Fitting a nanobody to the strands of a bacterial PilZ domain

A protein surface made of strands poses an awkward chemical problem. Oily side chains sit beside polar groups and exposed backbone, and a binder has to cover the former without leaving the latter short of hydrogen bonds. The site on this bacterial PilZ domain-containing protein is such a mixture, with charged loops alongside.

The target sequence: MVYLCIDEEKNKIIQGMGRTLNVSEGGILLETHVPIDPRHTLLLTIAMEEDLMHFKGRIAHSREREDGKFESGVEFLEMDKQKRRFLSQYMIIFKGQENTSSDEDLELT

The starting nanobody, 114 residues long: QVQLVESGGGLVQAEGSLRLSCLVSGDAGIILELGWYRQAPGKQREFVARIIFDIYIQYADSVRGRFTISKDNSKKTLYLQMGSLQPEDTAVYYCRLEDDNSYWGQGTQVTVSS

Predicted structure:
Amino acid sequence: MVYLCIDEEKNKIIQGMGRTLNVSEGGILLETHVPIDPRHTLLLTIAMEEDLMHFKGRIAHSREREDGKFESGVEFLEMDKQKRRFLSQYMIIFKGQENTSSDEDLELT
Amino acid sequence: QVQLVESGGGLVQAEGSLRLSCLVSGDAGIILELGWYRQAPGKQREFVARIIFDIYIQYADSVRGRFTISKDNSKKTLYLQMGSLQPEDTAVYYCRLEDDNSYWGQGTQVTVSS
Repeated sequence: MVYLCIDEEKNKIIQGMGRTLNVSEGGILLETHVPIDPRHTLLLTIAMEEDLMHFKGRIAHSREREDGKFESGVEFLEMDKQKRRFLSQYMIIFKGQENTSSDEDLELT
Repeated sequence: QVQLVESGGGLVQAEGSLRLSCLVSGDAGIILELGWYRQAPGKQREFVARIIFDIYIQYADSVRGRFTISKDNSKKTLYLQMGSLQPEDTAVYYCRLEDDNSYWGQGTQVTVSS
């Protein structure tokens, strides 16, 4: 995924690529190489092949890992039907990728 | 608040090249996406290429390797360099900018003859 942090005056603070560690209907756990200031607004763009959706979020919690990377819990803001539908499809793909290494997990849902 | 004007379209022979330009005027907010879409006669508008947050570039499979998207911030211009053109690339090409709103240009015709 791609992200952009902005302040209250809509100045661009930092941008980059992040990795999804977990995802739910209400939020996403994002891994980044730099810290994300919880006072800023986070803009997210998630692509599934040619399908793309923009999300707005705020940092609910954040921590630095021992390897120097950062984990941020992001709460989605301003959700609508289209964004929820896209997110549901993304969640299926994400869970499928986790389950390709273990056949037993595919049968429990 | 934002206006997009495409130019550079025209008639070209197969295997030829064209460069499209899109001039962005007015005051955009935070740009989420700048991109190119196209619509062939009797077909739905389709994605061609886009730039997300100035750092992520994506191409449709049908144009990857032949088309290059770029921009020049000092000229407020988005470009599409089209190479190895085929008759199937014939369409009206549209520029798109998304901030809090979605903006489209009026389009420029590209016609590729065999």

All structures and outcomes here come from computation, and none from experiment. Residues are numbered sequentially along each chain, with no antibody scheme. Edits are always to the nanobody, and each variant is compared with the working design, the best so far.

What happens with I55N and Y56M? In the nanobody's CDR2, I55 lies against the target's V2, Q15 and G16, and Y56 covers V2 and M17.

Result: Predicted binding is about the same, so the starting design stays. N55 hydrogen-bonds to the target's Q15, while M56 reaches only V2. The new bond may offset the lost nonpolar contact.

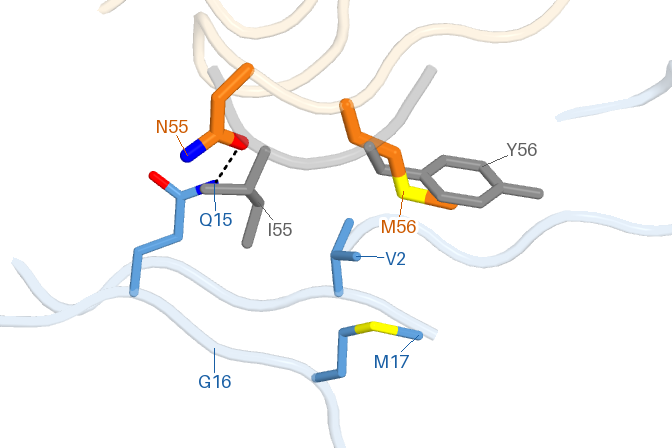
I55N and Y56M near the target's V2, Q15, G16 and M17, with old side chains gray, new ones orange and target residues blue. Dashes in these pictures mark polar contacts in a single prediction; the text goes by what most predictions agree on, which may be fewer bonds.

How do D54N and Y56S fare? D54, also in CDR2, forms a salt bridge with the target's K12, and Y56 rests on V2 and M17.

Result: The variant is predicted to bind far more weakly, and cannot be placed reliably on the target. Losing a charge pair and a large nonpolar surface together is a plausible cause.

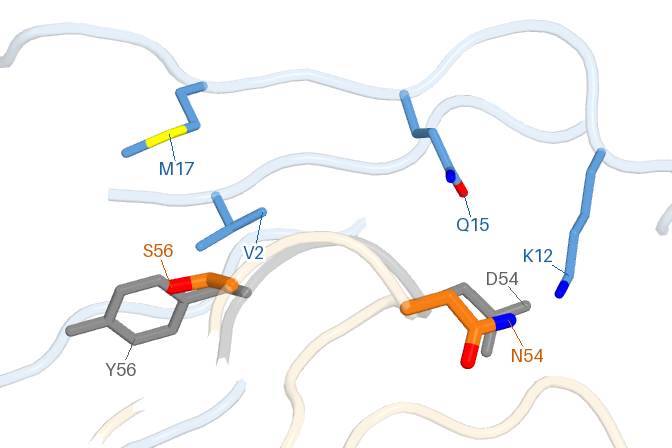
D54N and Y56S near the target's V2, K12, Q15 and M17.

What about I30F with F53K? I30, in CDR1, touches the target's I6 and K10. F53, in CDR2, spreads over V2, Y3, L4, L43 and L44, and makes a backbone hydrogen bond with Q15.

Result: Predicted binding is much weaker, with no trustworthy model of the complex. Lysine would bring charge to an oily patch near the target's K12, though the bulkier F30 could also be responsible.

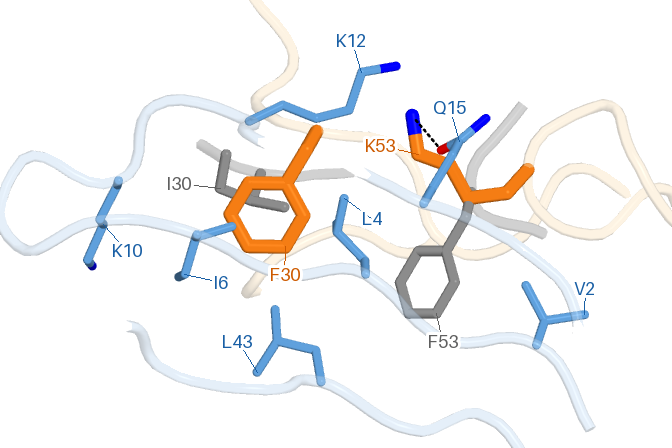
I30F and F53K near the target's V2, L4, I6, K10, K12, Q15 and L43.

What follows from L32F and D54S? L32, in CDR1, leans on the target's H54, while the nanobody's D54 pairs with K12.

Result: This one is predicted to bind more weakly. F32 reaches the target's L43 as well as H54, but S54 only grazes K12, and F53 loses its bond to Q15. The added packing apparently does not repay the lost polar contacts.

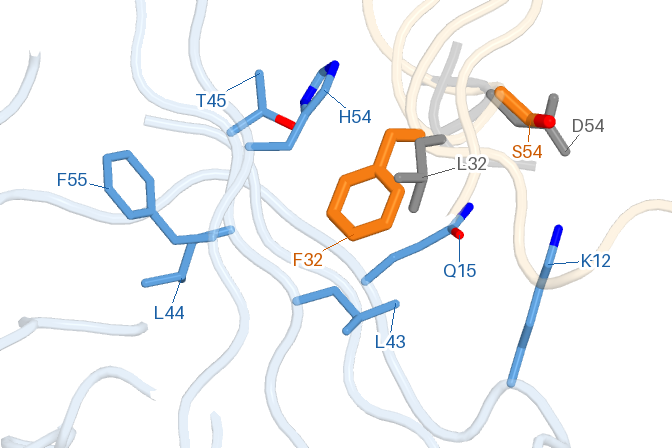
L32F and D54S near the target's K12, Q15, L43, T45 and H54.

Where do E33V and F53S lead? E33, in CDR1, just brushes the target's L52 and H54, while F53 covers the oily patch around V2 and L4.

Result: The variant is predicted to bind more tightly and becomes the working design. V33 settles against the target's L52 and H54, and S53 keeps only the backbone bond to Q15. In CDR3, E98 gains a backbone hydrogen bond with H54, and D100 a salt bridge with the target's K83. Removing an acid beside a leucine may help, or shedding the ring may let the loops seat better.

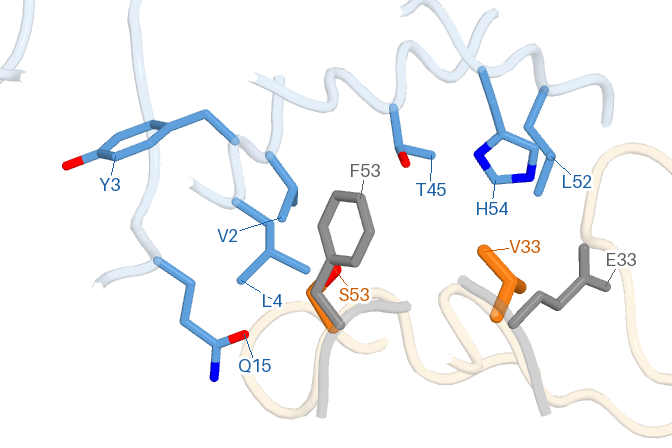
E33V and F53S near the target's V2, L4, Q15, T45, L52 and H54.

What do I30T and I55L do? In the starting model, I30 meets the target's I6 and K10, and I55 sits on V2, Q15 and G16.

Result: Weaker binding is predicted. L55 keeps the same partners, whereas T30 merely skims the target's K12. Reduced nonpolar contact at position 30 is a possible cause, though leucine's different shape may also matter.

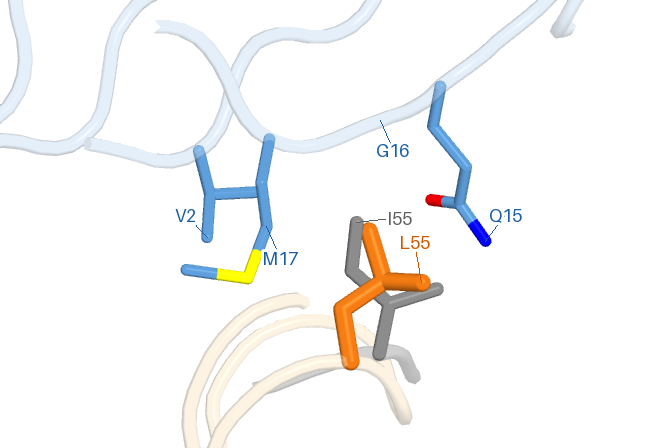
I55L beside the target's V2, Q15, G16 and M17.

How does the interface respond to Y56F and D100S? Y56 lies over the target's V2 and M17, and D100 pairs with K83.

Result: The variant is predicted to bind more weakly. F56 retains both contacts, while S100 gives up the salt bridge and hardly reaches the target's H54. Either the lost charge or the missing tyrosine hydroxyl could account for it.

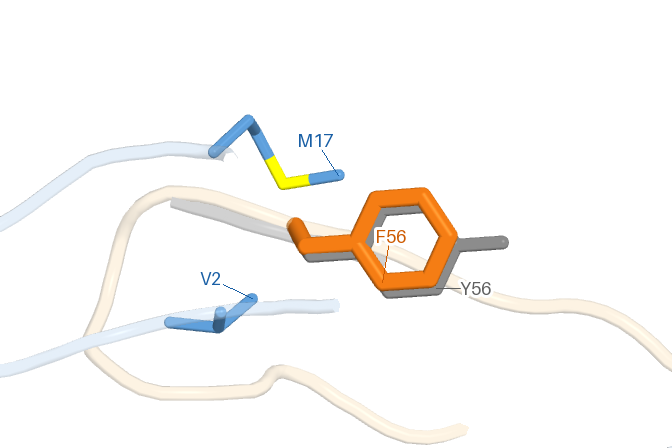
Y56F beside the target's V2 and M17.

What comes of I55V and D99S? I55 contacts the target's V2, Q15 and G16, and D99, in CDR3, only grazes H54.

Result: Tighter binding is predicted, and both edits enter the working design. V55 keeps the same partners with one carbon fewer, and S99 makes no lasting contact. L32 now reaches the target's L43, and E98 trades its backbone bond for another hydrogen bond to H54. The D100 salt bridge disappears, so it seems dispensable. A slight reseating of the loops may explain the gain.

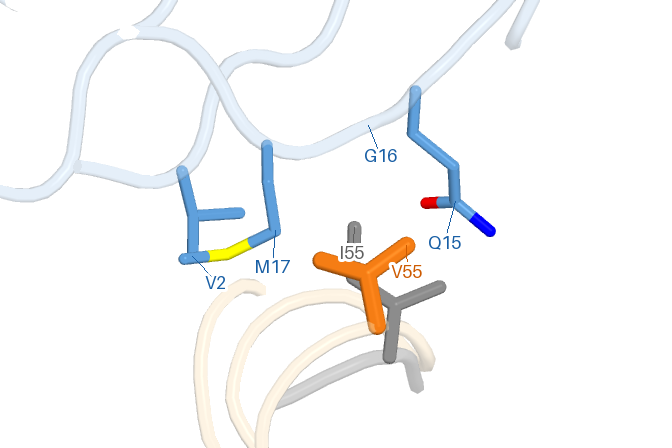
I55V beside the target's V2, Q15, G16 and M17.

What about V33A with Y56M? In the working design, V33 touches the target's L52, and Y56 touches M17.

Result: This variant is predicted to bind more tightly, and it takes over as the working design. A33 has only faint contact, but M56 spans the target's V2 and M17, and E98 now also lies against H54. Flexible methionine may suit this surface, though the earlier variant carrying Y56M showed no gain, so its neighbors probably matter.

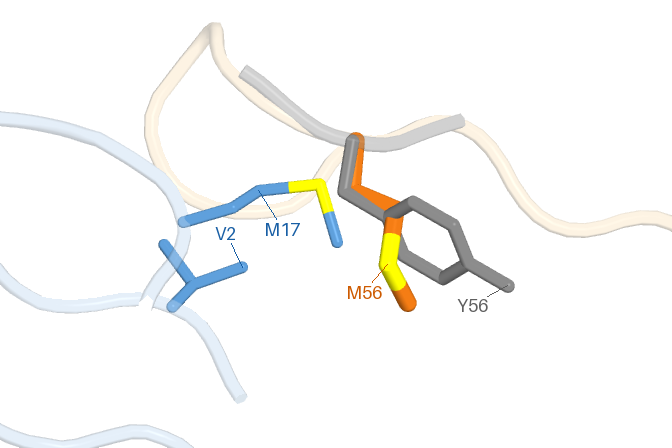
Y56M beside the target's V2 and M17.

How do S53R and V55D fare? S53 makes the backbone bond with the target's Q15, and V55 now rests on V2, Q15, G16 and M17.

Result: Predicted binding falls sharply, and no dependable arrangement emerges. Both edits put charge against largely nonpolar surface, where shedding water is likely to be costly.

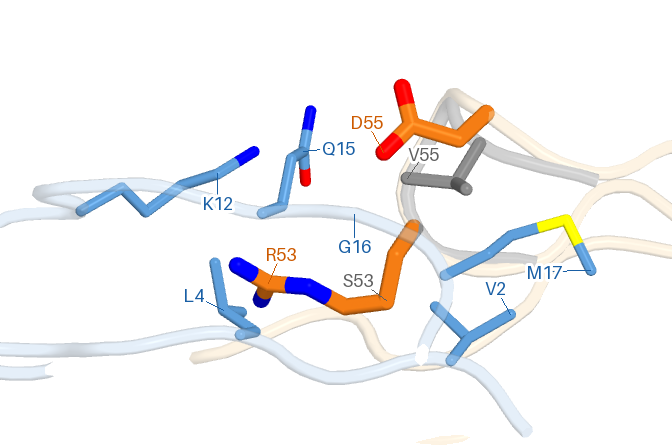
S53R and V55D laid onto the earlier design's pose, near the target's V2, L4, K12, Q15, G16 and M17.

What happens with L32S and S53T? L32 covers the target's L43 and H54, and S53 bonds to Q15 through the backbone.

Result: The variant is predicted to bind far more weakly. T53 touches the target's V2 and L4 and hydrogen-bonds to Q15, but S32 no longer reaches L43. Uncovering that leucine may be the cost, as may a branched side chain at 53.

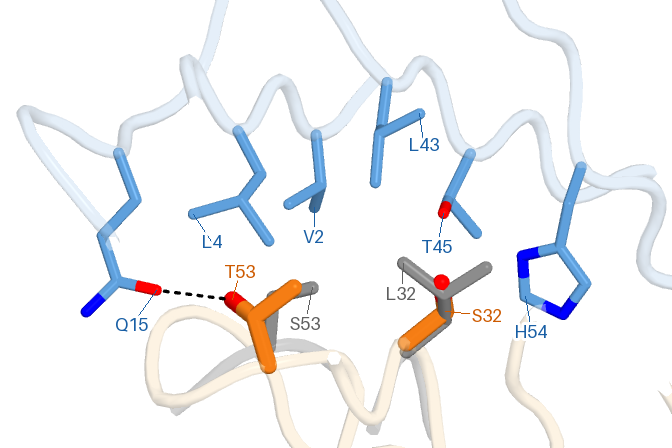
L32S and S53T near the target's V2, L4, Q15, L43, T45 and H54.

Where do S53E and V55I lead? S53 holds the target's Q15, and V55 lies across V2 and the stretch from Q15 to M17.

Result: Much weaker binding is predicted. E53 keeps the backbone bond, meets the target's V2 and L4 and forms a salt bridge with K12, while I55 retains valine's partners. The contacts do not explain the drop, though a carboxylate partly buried against oily residues might.

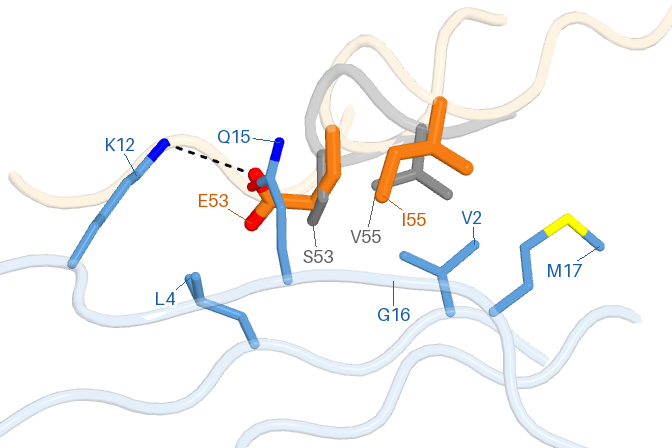
S53E and V55I near the target's V2, L4, K12, Q15, G16 and M17.

What do L32Q and E98N do? Both old residues touch the target's H54: L32 also covers L43, and E98 supplies a hydrogen bond.

Result: This pair is predicted to bind far more weakly. Q32 scarcely meets H54, and N98 lies against the target's L52 instead. The histidine is nearly abandoned by both, which probably explains much of the loss.

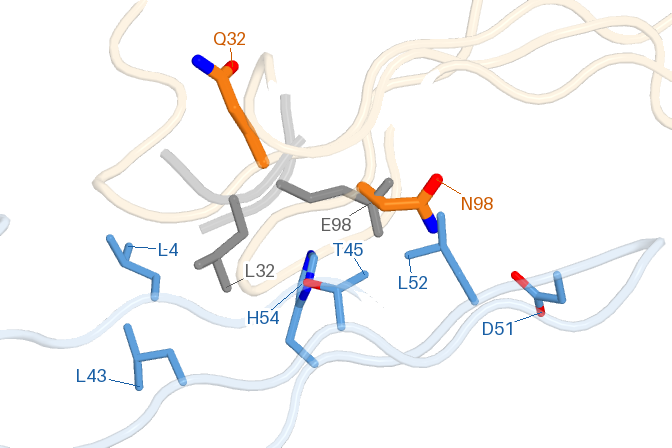
L32Q and E98N near the target's L4, L43, T45, L52 and H54.

What follows from S53M and S99R? S53 has its backbone bond with the target's Q15, while S99 has no regular partner.

Result: The prediction is for weaker binding. M53 keeps the bond and covers the same patch F53 once did, but M56 loses the target's M17, and R99 finds no partner. Filling the patch may shift the rest of CDR2, although the added positive charge cannot be excluded.

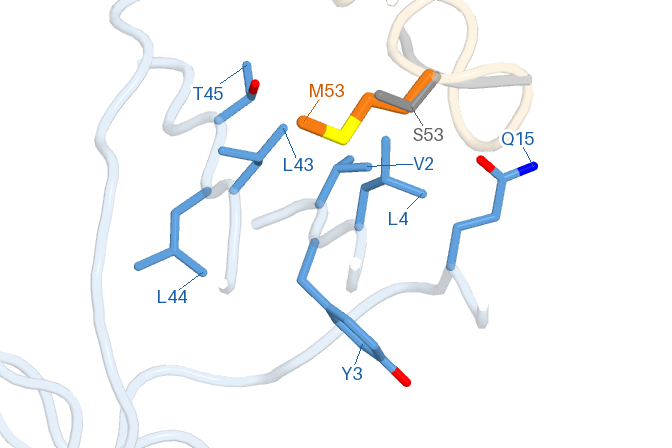
S53M beside the target's V2, Y3, L4, Q15, L43, L44 and T45.

How does the interface respond to L32S and R50F? L32 sits on the target's L43 and H54. R50, in CDR2, hydrogen-bonds to the backbone of the target's E50 and lies along L52.

Result: Predicted binding is far weaker, and the complex cannot be modelled with confidence. Phenylalanine cannot replace arginine's hydrogen bond, and serine offers little nonpolar surface, so two anchors are probably weakened at once.

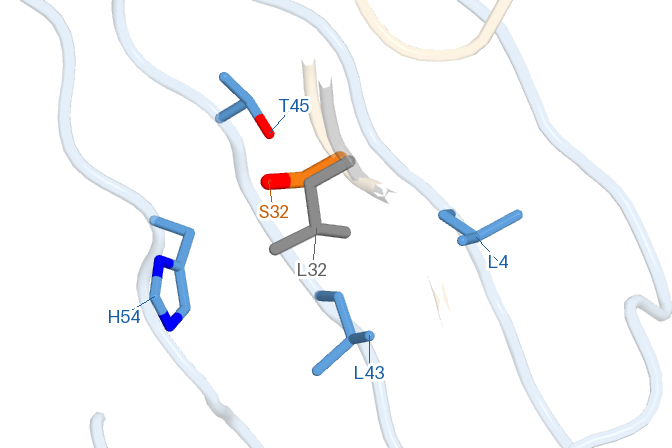
L32S beside the target's L4, L43, T45 and H54.

What comes of D54T and E98Y? The nanobody's D54 by now only brushes the target's K12 and Q15, while E98 bonds to and lies against H54.

Result: The variant is predicted to bind much more weakly. T54 hydrogen-bonds to Q15, but Y98 contacts the target's L52 in place of H54. S53 loses its bond to Q15, and R50 switches from the backbone of the target's E50 to that of E49. These changes suggest a less favorable seating.

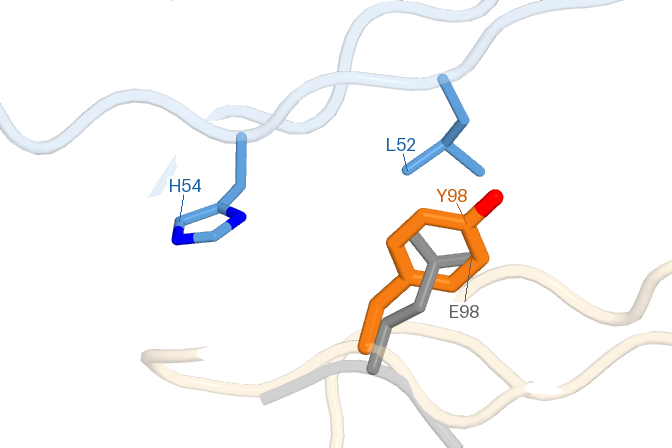
E98Y beside the target's L52 and H54.

What about L32F with S53I? L32 rests on the target's L43 and H54, and S53 bonds to Q15 through the backbone.

Result: Far weaker binding is predicted. F32 keeps both partners, and I53 touches the target's V2, L4 and Q15, but the backbone bond is gone and M56 slips off M17. Extra bulk may be pushing CDR2 out of position.

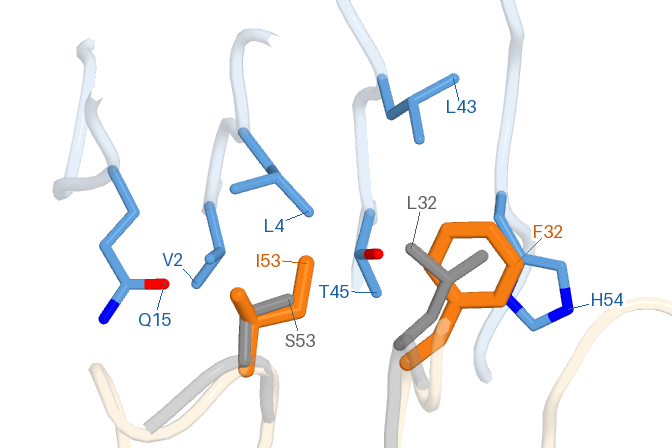
L32F and S53I near the target's V2, L4, Q15, L43, T45 and H54.

The best design overall is the one reached with V33A and Y56M. It differs from the start by E33A, F53S, I55V, Y56M and D99S, has a confidently modelled interface and is predicted to bind far more tightly.

Its sequence: QVQLVESGGGLVQAEGSLRLSCLVSGDAGIILALGWYRQAPGKQREFVARIISDVMIQYADSVRGRFTISKDNSKKTLYLQMGSLQPEDTAVYYCRLESDNSYWGQGTQVTVSS

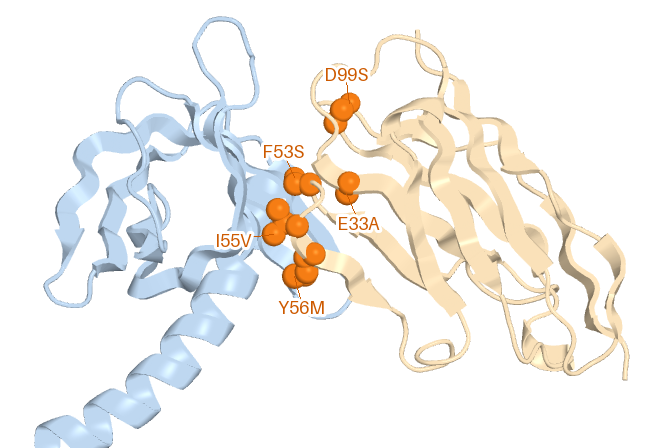
The final complex, with the target pale blue, the nanobody pale orange and side chains that differ from the start as orange spheres.

What does this target want from a binder? Edits always came in pairs, so single preferences remain inferences. The predictions favor modest nonpolar side chains over the strands: L32 on the target's L43 and H54, I52 on V2, T45 and L52, and V55 and M56 around V2 and M17. They favor a small uncharged residue at 33, and serine at 53 with its backbone bond to Q15. Polar anchors complete the interface, with the nanobody's R50 and Q58 bonding to the backbone of the target's E50 and E49, and E98 bonding to H54. The framework's F47 also rests on the target's E50.

The predictions disfavor charge at 53 or 55, enlarging S53, and polar or aromatic replacements for L32. Every variant that replaces the nanobody's I30, R50, D54 or E98 also fares worse. Above all, they favor side chains that fit together over those that simply touch more of the target.